Reading a designed binder against aspartate carbamoyltransferase

Target sequence: MSKTAIVSFAIFAFSGSIHAQTMDHSKMDHATHTAAMADAQRQAEVARRGKDVMPFSLPATTHVFTKNAEGGVQRVIAKNSADAGQVSLVRQHLKEIRRQFLKGDFSGPSHIHGQDMPGLGDLKAAQPGQIVITYKNVTGGAELTYQTSDAILVAALHKWFDAQLSDHGKDAMSGH
Starting binder sequence: MTQLERDLLATFNNLLNVLRNIPAEDIDGRLRRIETSYEQFTIRFEGDFTPEQLREIFREMLAEVLAIVFAEDAQQ

Predicted complex (target, then binder):
Amino acid sequence: MSKTAIVSFAIFAFSGSIHAQTMDHSKMDHATHTAAMADAQRQAEVARRGKDVMPFSLPATTHVFTKNAEGGVQRVIAKNSADAGQVSLVRQHLKEIRRQFLKGDFSGPSHIHGQDMPGLGDLKAAQPGQIVITYKNVTGGAELTYQTSDAILVAALHKWFDAQLSDHGKDAMSGH
Amino acid sequence: MTQLERDLLATFNNLLNVLRNIPAEDIDGRLRRIETSYEQFTIRFEGDFTPEQLREIFREMLAEVLAIVFAEDAQQ
């Protein structure tokens, strides 16, 4: 079993970064198990805080993050597409976060993930119109497309997507 | 310069950048981006201006941006 530097950075991003340095072979399984439990506790805390800002059920939805050369796509789909109530709440929420982001208001992500979330600082510093955010209905939910020609902001979006994948665990997946 | 003035200048420059990055022959792409940019502009500045002011400011901004973009198109 390999040395594992399980990224608990999502937990420590609020107060600083701590990384596992080294582990001997006889303790790899225990360290891996402990890190997995820390990740699960972090993901549970993110889900609890998500209830403050997301009107839909996190376990009843799938969040797909697809990175691309211009930024990326955040898609949220109700797992049961016949659940019109969840679909409606997802669409309402994605429209609302788009409006908040266009005004420079990232309080939702900051509340859920903390102000040290990777990429978020650069996103908060983006100028008006520098990131184009487009809303679209999709089957079972909605998506936001983030586009920018600024390479620093593309990298920030990618870091931000990766952090969201880590924080949401089984409720999120990469579109890659 | 006030923060509002800086934000409007940034909006101008970013509108110019998004339009100049769309090929001149992609007329539909440019029109669609103008519509998106207008919507985002009205959302961003709705606390600062009335709807009539938003429309007029954006119209004037767009006219200046398009003059630059069309001049650049002609130079290839």

The target is aspartate carbamoyltransferase from Pseudomonadota, and the sequence shown may be only one domain of it. The binder is a 76-residue minibinder built from helices. No binding was measured at any point: every structure and every outcome here is computed by a prediction model.

What does the site look like? The target offers a greasy N-terminal helix (I6, V7, A10, I11), a positively charged helix (R98, R99, K103, with L102 among them), and a loop, Q127 to I131, that runs into a strand at V132 and I133.

How does the starting binder sit there? On its helix 1, D7 packs against the target's P128, A10 against Q127, and N14 hydrogen-bonds to the backbone of P128 while packing on G129 and Q130. On its helix 2, E39 forms a salt bridge with R98, and E46 forms one with R99 and K103. Between them, Q40 packs on L102 and V132 and hydrogen-bonds to the backbone of I133, and I43 packs on R99, L102 and K103. R33 packs on V132 and hydrogen-bonds to Q147, while R44 packs on P128.

Each round below changes the running best, which at first is the starting binder.

1. What happens when helix 1 takes N21Y and helix 2 takes E46W, two large aromatic side chains? Result: N21Y/E46W is far inferior by the score, and the running best stays. The model no longer settles on a binding pose, so the new side chains have no contacts to read. Before, N21 only grazes the target's S149, while E46 holds R99 and K103 by salt bridge. Tryptophan has no charge to offer them, which may be part of the loss.

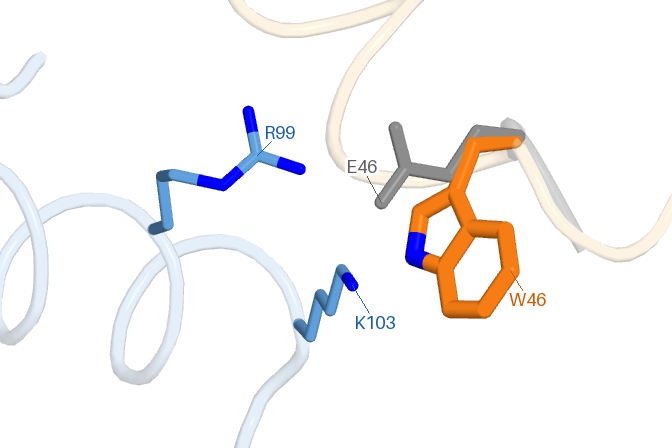
Close-up of E46W beside the target's R99 and K103, with the old side chain gray, the new one orange and the target's residues blue. These views use one predicted model apiece and draw its polar contacts as dashes; the text follows the consensus of the predictions, so the two can differ.

2. Can helix 1 trade polar side chains for T11Y and N14V? Result: T11Y/N14V is about level with the running best, so it is not carried forward. Y11 now packs on the target's P128 and G129, where T11 made only slight contact with P128. V14 still packs on G129 and Q130 but gives up N14's hydrogen bond to the backbone of P128. The pose shifts too, and R33 loses its bond to Q147. Added packing may roughly offset the lost polar contacts.

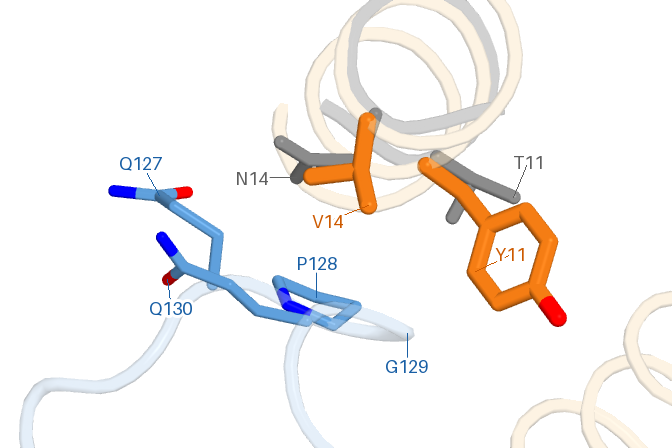
Close-up of T11Y and N14V with the target's Q127, P128, G129 and Q130.

3. Does helix 2 accept R33Y together with E46Q? Result: R33Y/E46Q is much less likely to bind, by the model, and is dropped. No dependable pose remains. R33 had packed on the target's V132 and bonded to Q147; E46 had paired with R99 and K103. Glutamine is close to glutamate in size but neutral, so lost charge pairing is a plausible cause, though R33Y could share the blame.

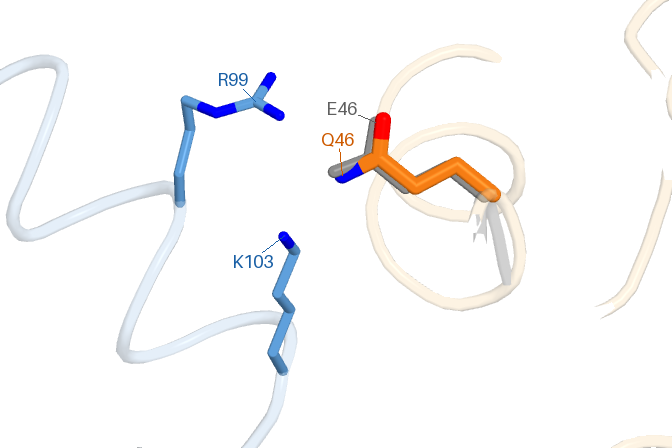
Close-up of E46Q with the target's R99 and K103.

4. What if A10L enlarges a small side chain on helix 1 while E39Q neutralizes an acid on helix 2? Result: A10L/E39Q is expected to hurt badly, and the running best is unchanged. The predicted complex loses its defined pose. A10 had packed on the target's Q127, and E39 had formed a salt bridge with R98. Leucine's extra bulk and glutamine's missing charge are both possible reasons, and the round cannot separate them.

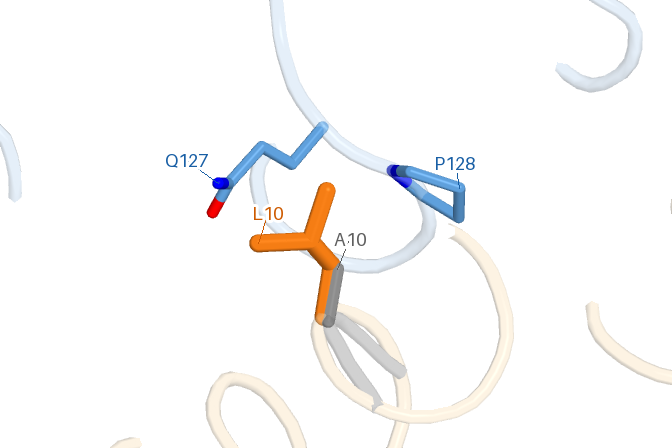
Close-up of A10L with the target's Q127 and P128.

5. Can D7Y and N14L on helix 1 be combined with E46Q on helix 2? Result: D7Y/N14L/E46Q is far inferior by the score and goes no further. The model finds no pose it trusts. The old side chains reach separate parts of the target: D7 packs on P128, N14 bonds to that residue's backbone, and E46 pairs with R99 and K103. The trio swaps polar or charged groups for greasier or neutral ones, a likely but unproven source of the drop.

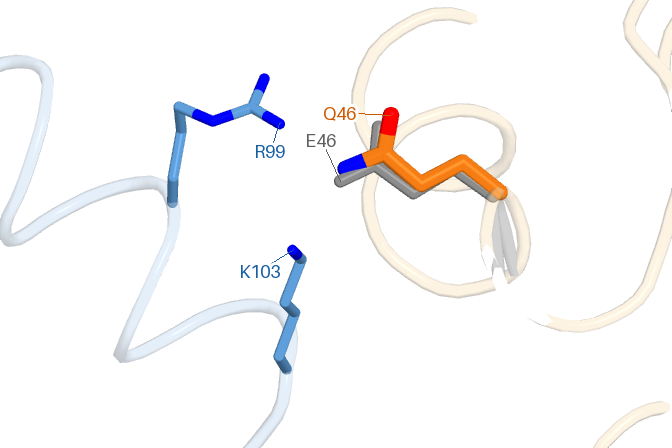
Close-up of E46Q with the target's R99 and K103.

6. Is a shorter acid, E39D, tolerated on helix 2 beside the greasy E46V? Result: No, E39D/E46V is predicted to be far less likely to bind, and both substitutions are discarded. The pose becomes unreliable. E39 had paired with the target's R98, and E46 with R99 and K103. Aspartate keeps the charge on a shorter side chain, whereas valine removes it altogether, so weakened charge pairing may explain the result.

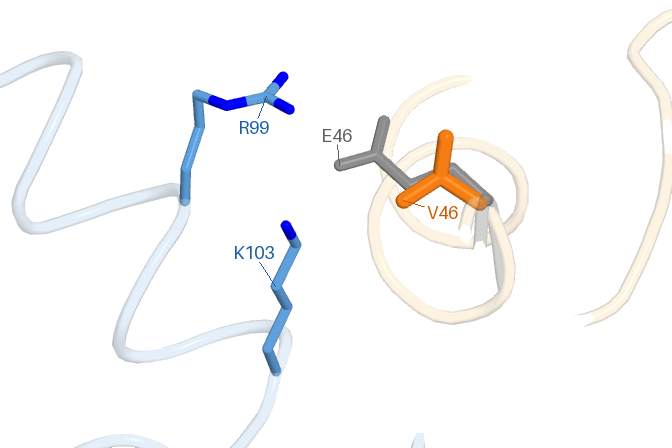
Close-up of E46V with the target's R99 and K103.

7. What do T11S on helix 1 and S37M on helix 2 do, one a slight trim and the other a long greasy addition? Result: T11S/S37M is superior by the score and becomes the running best. S11 still only brushes the target's P128, as T11 did. S37 had no steady contact, but M37 packs on G129. The pose also shifts: M1 and E5 of the binder now pack on the target's F9, and Q40 gains a hydrogen bond to the backbone of I131. The new packing may help, though neither substitution was tested alone.

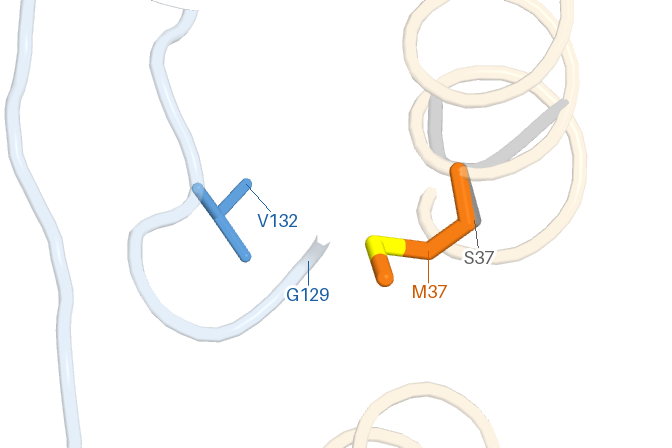
Close-up of S37M with the target's G129 and V132.

8. Will helix 2 take two small reshapings of its greasy side chains, I43L and F45I? Result: I43L/F45I is expected to hurt severely, so the running best holds. The complex has no reliable pose. I43 had packed on the target's R99, L102 and K103, and F45 on P128. Both replacements are still greasy, so shape or size, including the loss of an aromatic ring at 45, may matter more than greasiness here.

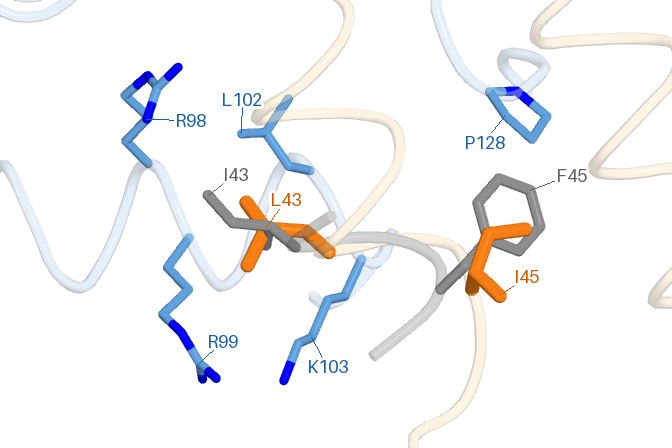
Close-up of I43L and F45I with the target's R98, R99, L102, K103 and P128.

9. How does the binder respond to D7F on helix 1, F49I in a loop and Q53Y on helix 3? Result: D7F/F49I/Q53Y is far inferior by the score and is set aside. The model cannot place it with confidence. Beforehand, D7 packs on the target's P128, F49 packs on I6, and Q53 barely meets K3. D7F removes a charge and F49I a ring, but which change matters most stays unknown.

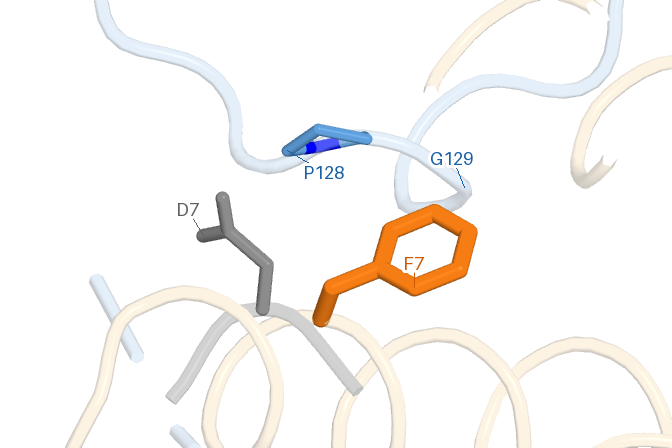
Close-up of D7F with the target's P128 and G129.

10. Can N14H on helix 1 and E64R on helix 3 work together? Result: By the model, N14H/E64R is much less likely to bind, and neither substitution is kept. A trustworthy pose is missing again. N14 had bonded to the backbone of the target's P128 and packed on G129 and Q130, while E64 had packed on I11. Histidine is bulkier than asparagine and E64R reverses a charge; either could be responsible.

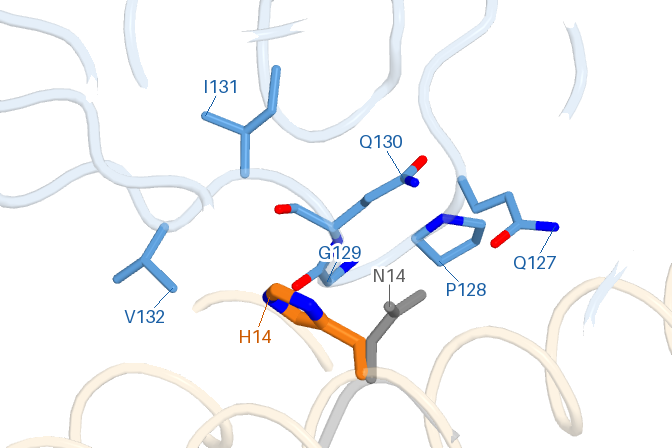
Close-up of N14H with the target's Q127, P128, G129, Q130, I131 and V132.

11. What follows from N14Y on helix 1 with F45M on helix 2? Result: N14Y/F45M is predicted to do great harm, leaving the running best in place. Its pose is not dependable. N14's hydrogen bond to the backbone of the target's P128, and its packing on G129 and Q130, can no longer be counted on, nor can F45's packing on P128. Tyrosine's greater size and the lost ring at 45 are both candidate causes.

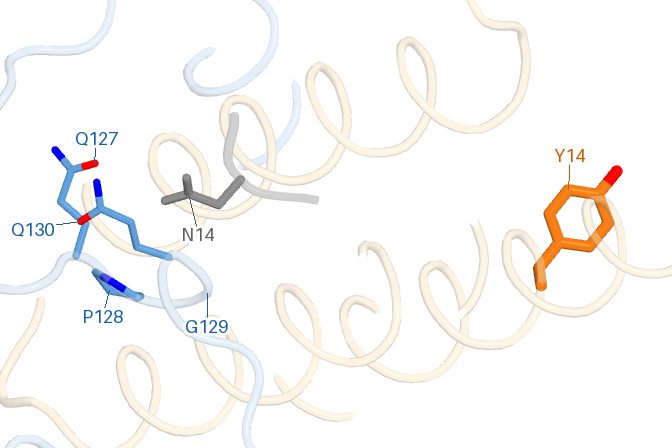
Close-up of N14Y with the target's Q127, P128, G129 and Q130.

12. Do three more polar or charged residues suit the binder: N13D and V18N on helix 1, with G47K on helix 2? Result: N13D/V18N/G47K is superior by the score, and all three substitutions join the running best. The contacts say little about why. Positions 13 and 47 have no steady target contact before or after, and N18 lightly touches the target's G129 and V132 where V18 touched V132 alone. The packing of M1 and E5 on the target's F9 even disappears.

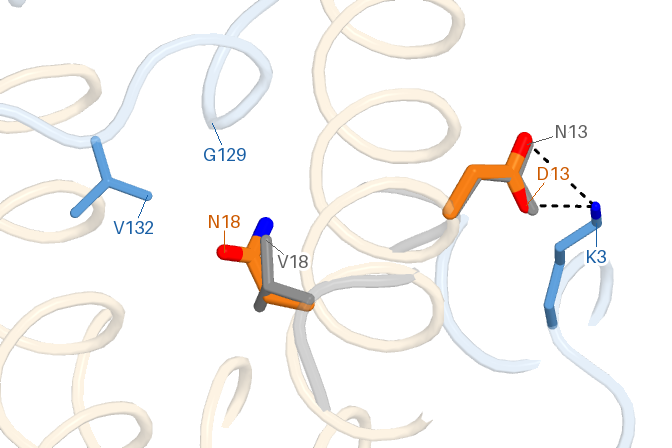
Close-up of N13D and V18N with the target's K3, G129 and V132.

13. Is I43L acceptable on helix 2 when E46Y accompanies it? Result: I43L/E46Y is far less likely to bind, by the model, and is rejected. No firm pose survives. I43 had packed on the target's R99, L102 and K103; E46 had paired with R99 and K103. Tyrosine is not negatively charged as glutamate is, so lost pairing is a reasonable suspect, with I43L a possible contributor.

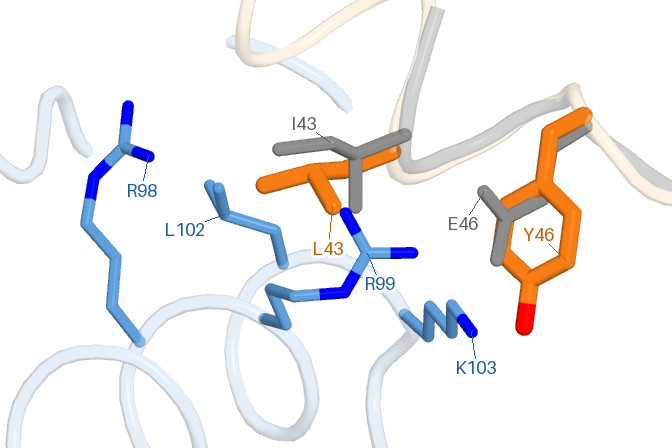
Close-up of I43L and E46Y with the target's R98, R99, L102 and K103.

14. What do E39R and R44F on helix 2 and F49Y in the loop bring? Result: E39R/R44F/F49Y is expected to hurt greatly, and the running best stands. Here contacts can still be read, in a shifted pose. E39's salt bridge with the target's R98 is gone, and R39 just grazes I152. F44 packs on Q127 and Q130 instead of K103 and P128. Position 49 has no steady contact either way, while F45 loses P128 and E46 loses its packing on K103. Placing a positive charge near R98 probably works against binding.

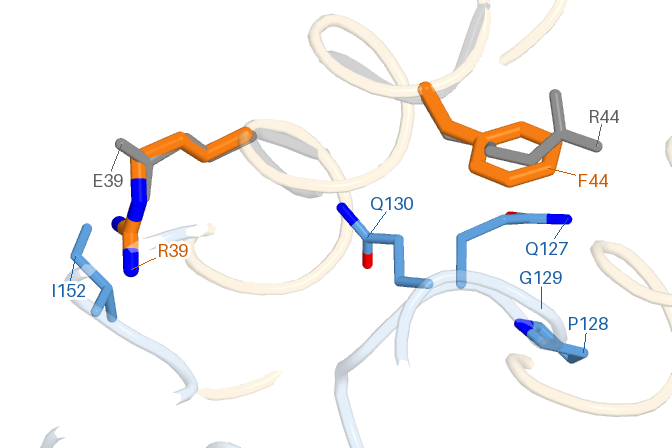
Close-up of E39R and R44F with the target's Q127, P128, G129, Q130 and I152.

15. Can helix 1 take F12D while helix 2 takes Q40W and E46D? Result: F12D/Q40W/E46D is far inferior by the score and is not adopted. The pose is no longer dependable. F12 had no steady target contact, but Q40 had packed on the target's L102 and bonded to the backbone of I131 and I133, and E46 had paired with R99 and K103. Tryptophan is much larger than glutamine, and E46D shortens the acid; either might contribute.

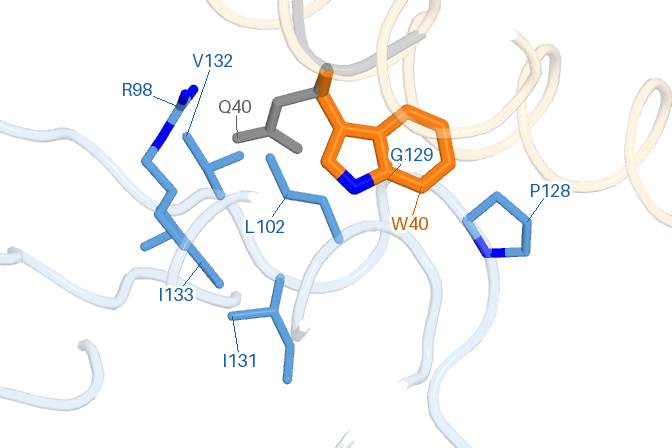
Close-up of Q40W with the target's R98, L102, P128, G129, I131, V132 and I133.

16. How does helix 1 fare with Q3E, D7M and N14V? Result: Q3E/D7M/N14V is much less likely to bind, by the model, so nothing changes in the running best. E3, like Q3, has no steady contact. M7 still packs on the target's P128, and V14 on G129 and Q130, but N14's hydrogen bond to the backbone of P128 is lost. The pose shifts, and M37 leaves G129, Q40 loses its bond to the backbone of I131, and F45 leaves P128. Losing polar groups at 7 and 14 may contribute.

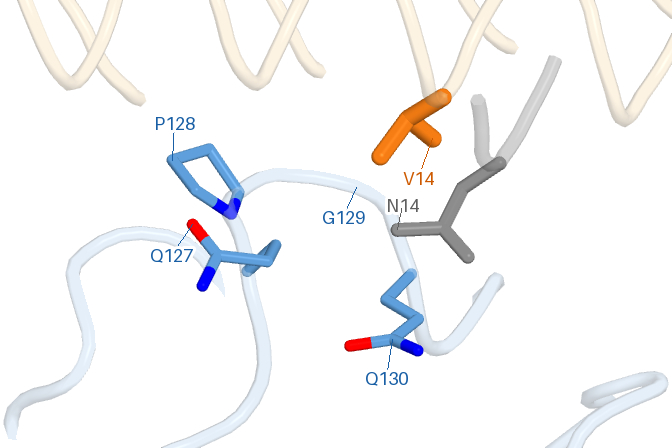
Close-up of N14V with the target's Q127, P128, G129 and Q130.

17. What do R33M on helix 2 and L62A on helix 3 do? Result: R33M/L62A is superior by the score and becomes the running best. M33 packs on the target's V132, as R33 did, and position 62 has no steady contact before or after. Elsewhere N14 gains a hydrogen bond to Q127, N17 one to S149, and N18 one to the backbone of G129, while M37 leaves G129. An uncharged, greasy side chain may suit V132 better, but L62A could also play a part.

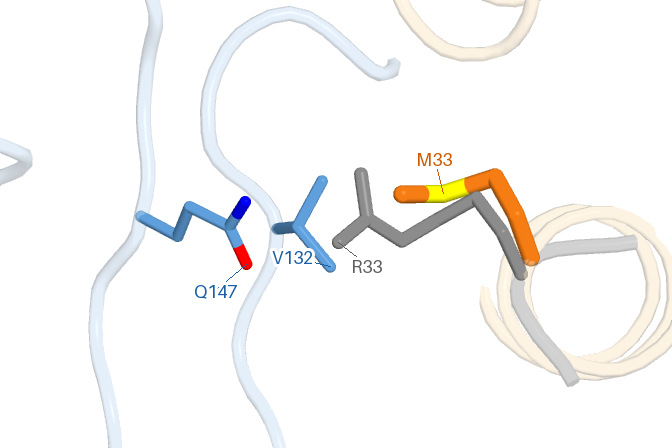
Close-up of R33M with the target's V132 and Q147.

Final binder sequence: MTQLERDLLASFDNLLNNLRNIPAEDIDGRLRMIETMYEQFTIRFEKDFTPEQLREIFREMAAEVLAIVFAEDAQQ

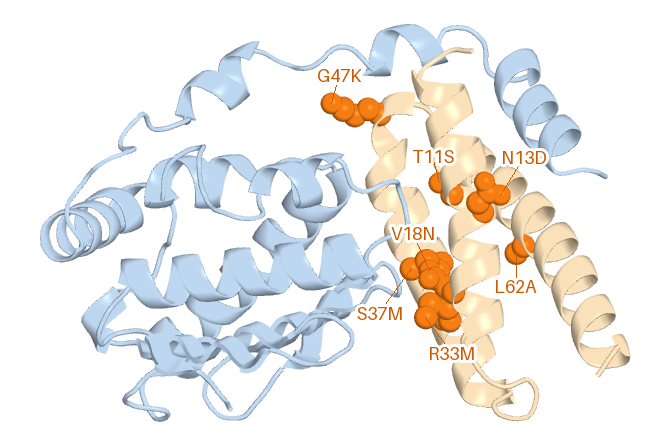
The whole final complex, with the target pale blue, the binder pale orange and the side chains that differ from the start shown as orange spheres.

The best design overall is the one from the last round, carrying T11S, N13D, V18N, R33M, S37M, G47K and L62A. By the score it is far superior to the start.

What does this target want from a binder? Facing its positive helix, the predictions favor acids: E39 toward R98, and E46 toward R99 and K103. Every round that replaces either one falls far behind, even when aspartate keeps the charge, so full-length glutamate looks the safest choice. Other substitutions were always present, so the evidence is suggestive rather than clean.

What suits the neighboring surface? I43 packs on R99, L102 and K103, F45 on P128, and Q40 joins L102 to the backbone of I131 and I133. Keeping all three is favored, since the rounds that alter them fail, though never in isolation. Near V132, methionine at 33 and 37 appears in the improved designs, and both pack on it in the final model.

What about the loop from Q127 to Q130? It favors a small residue at A10, D7 against P128, and N14, which combines hydrogen bonds with packing. N14 is not strictly required: N14V with T11Y scores level, yet N14V fares badly alongside Q3E and D7M, as do larger replacements in other company. Polar N17 and N18 add predicted hydrogen bonds nearby.

What is left open? The target's greasy N-terminal helix is met by L4, L8, L9 and I57, which were never varied, and D13 forms a salt bridge with K3 in the final model. Overall, the predictions advise against removing or reversing the acids at 39 and 46, or putting bulky side chains where A10, N14 and Q40 fit closely.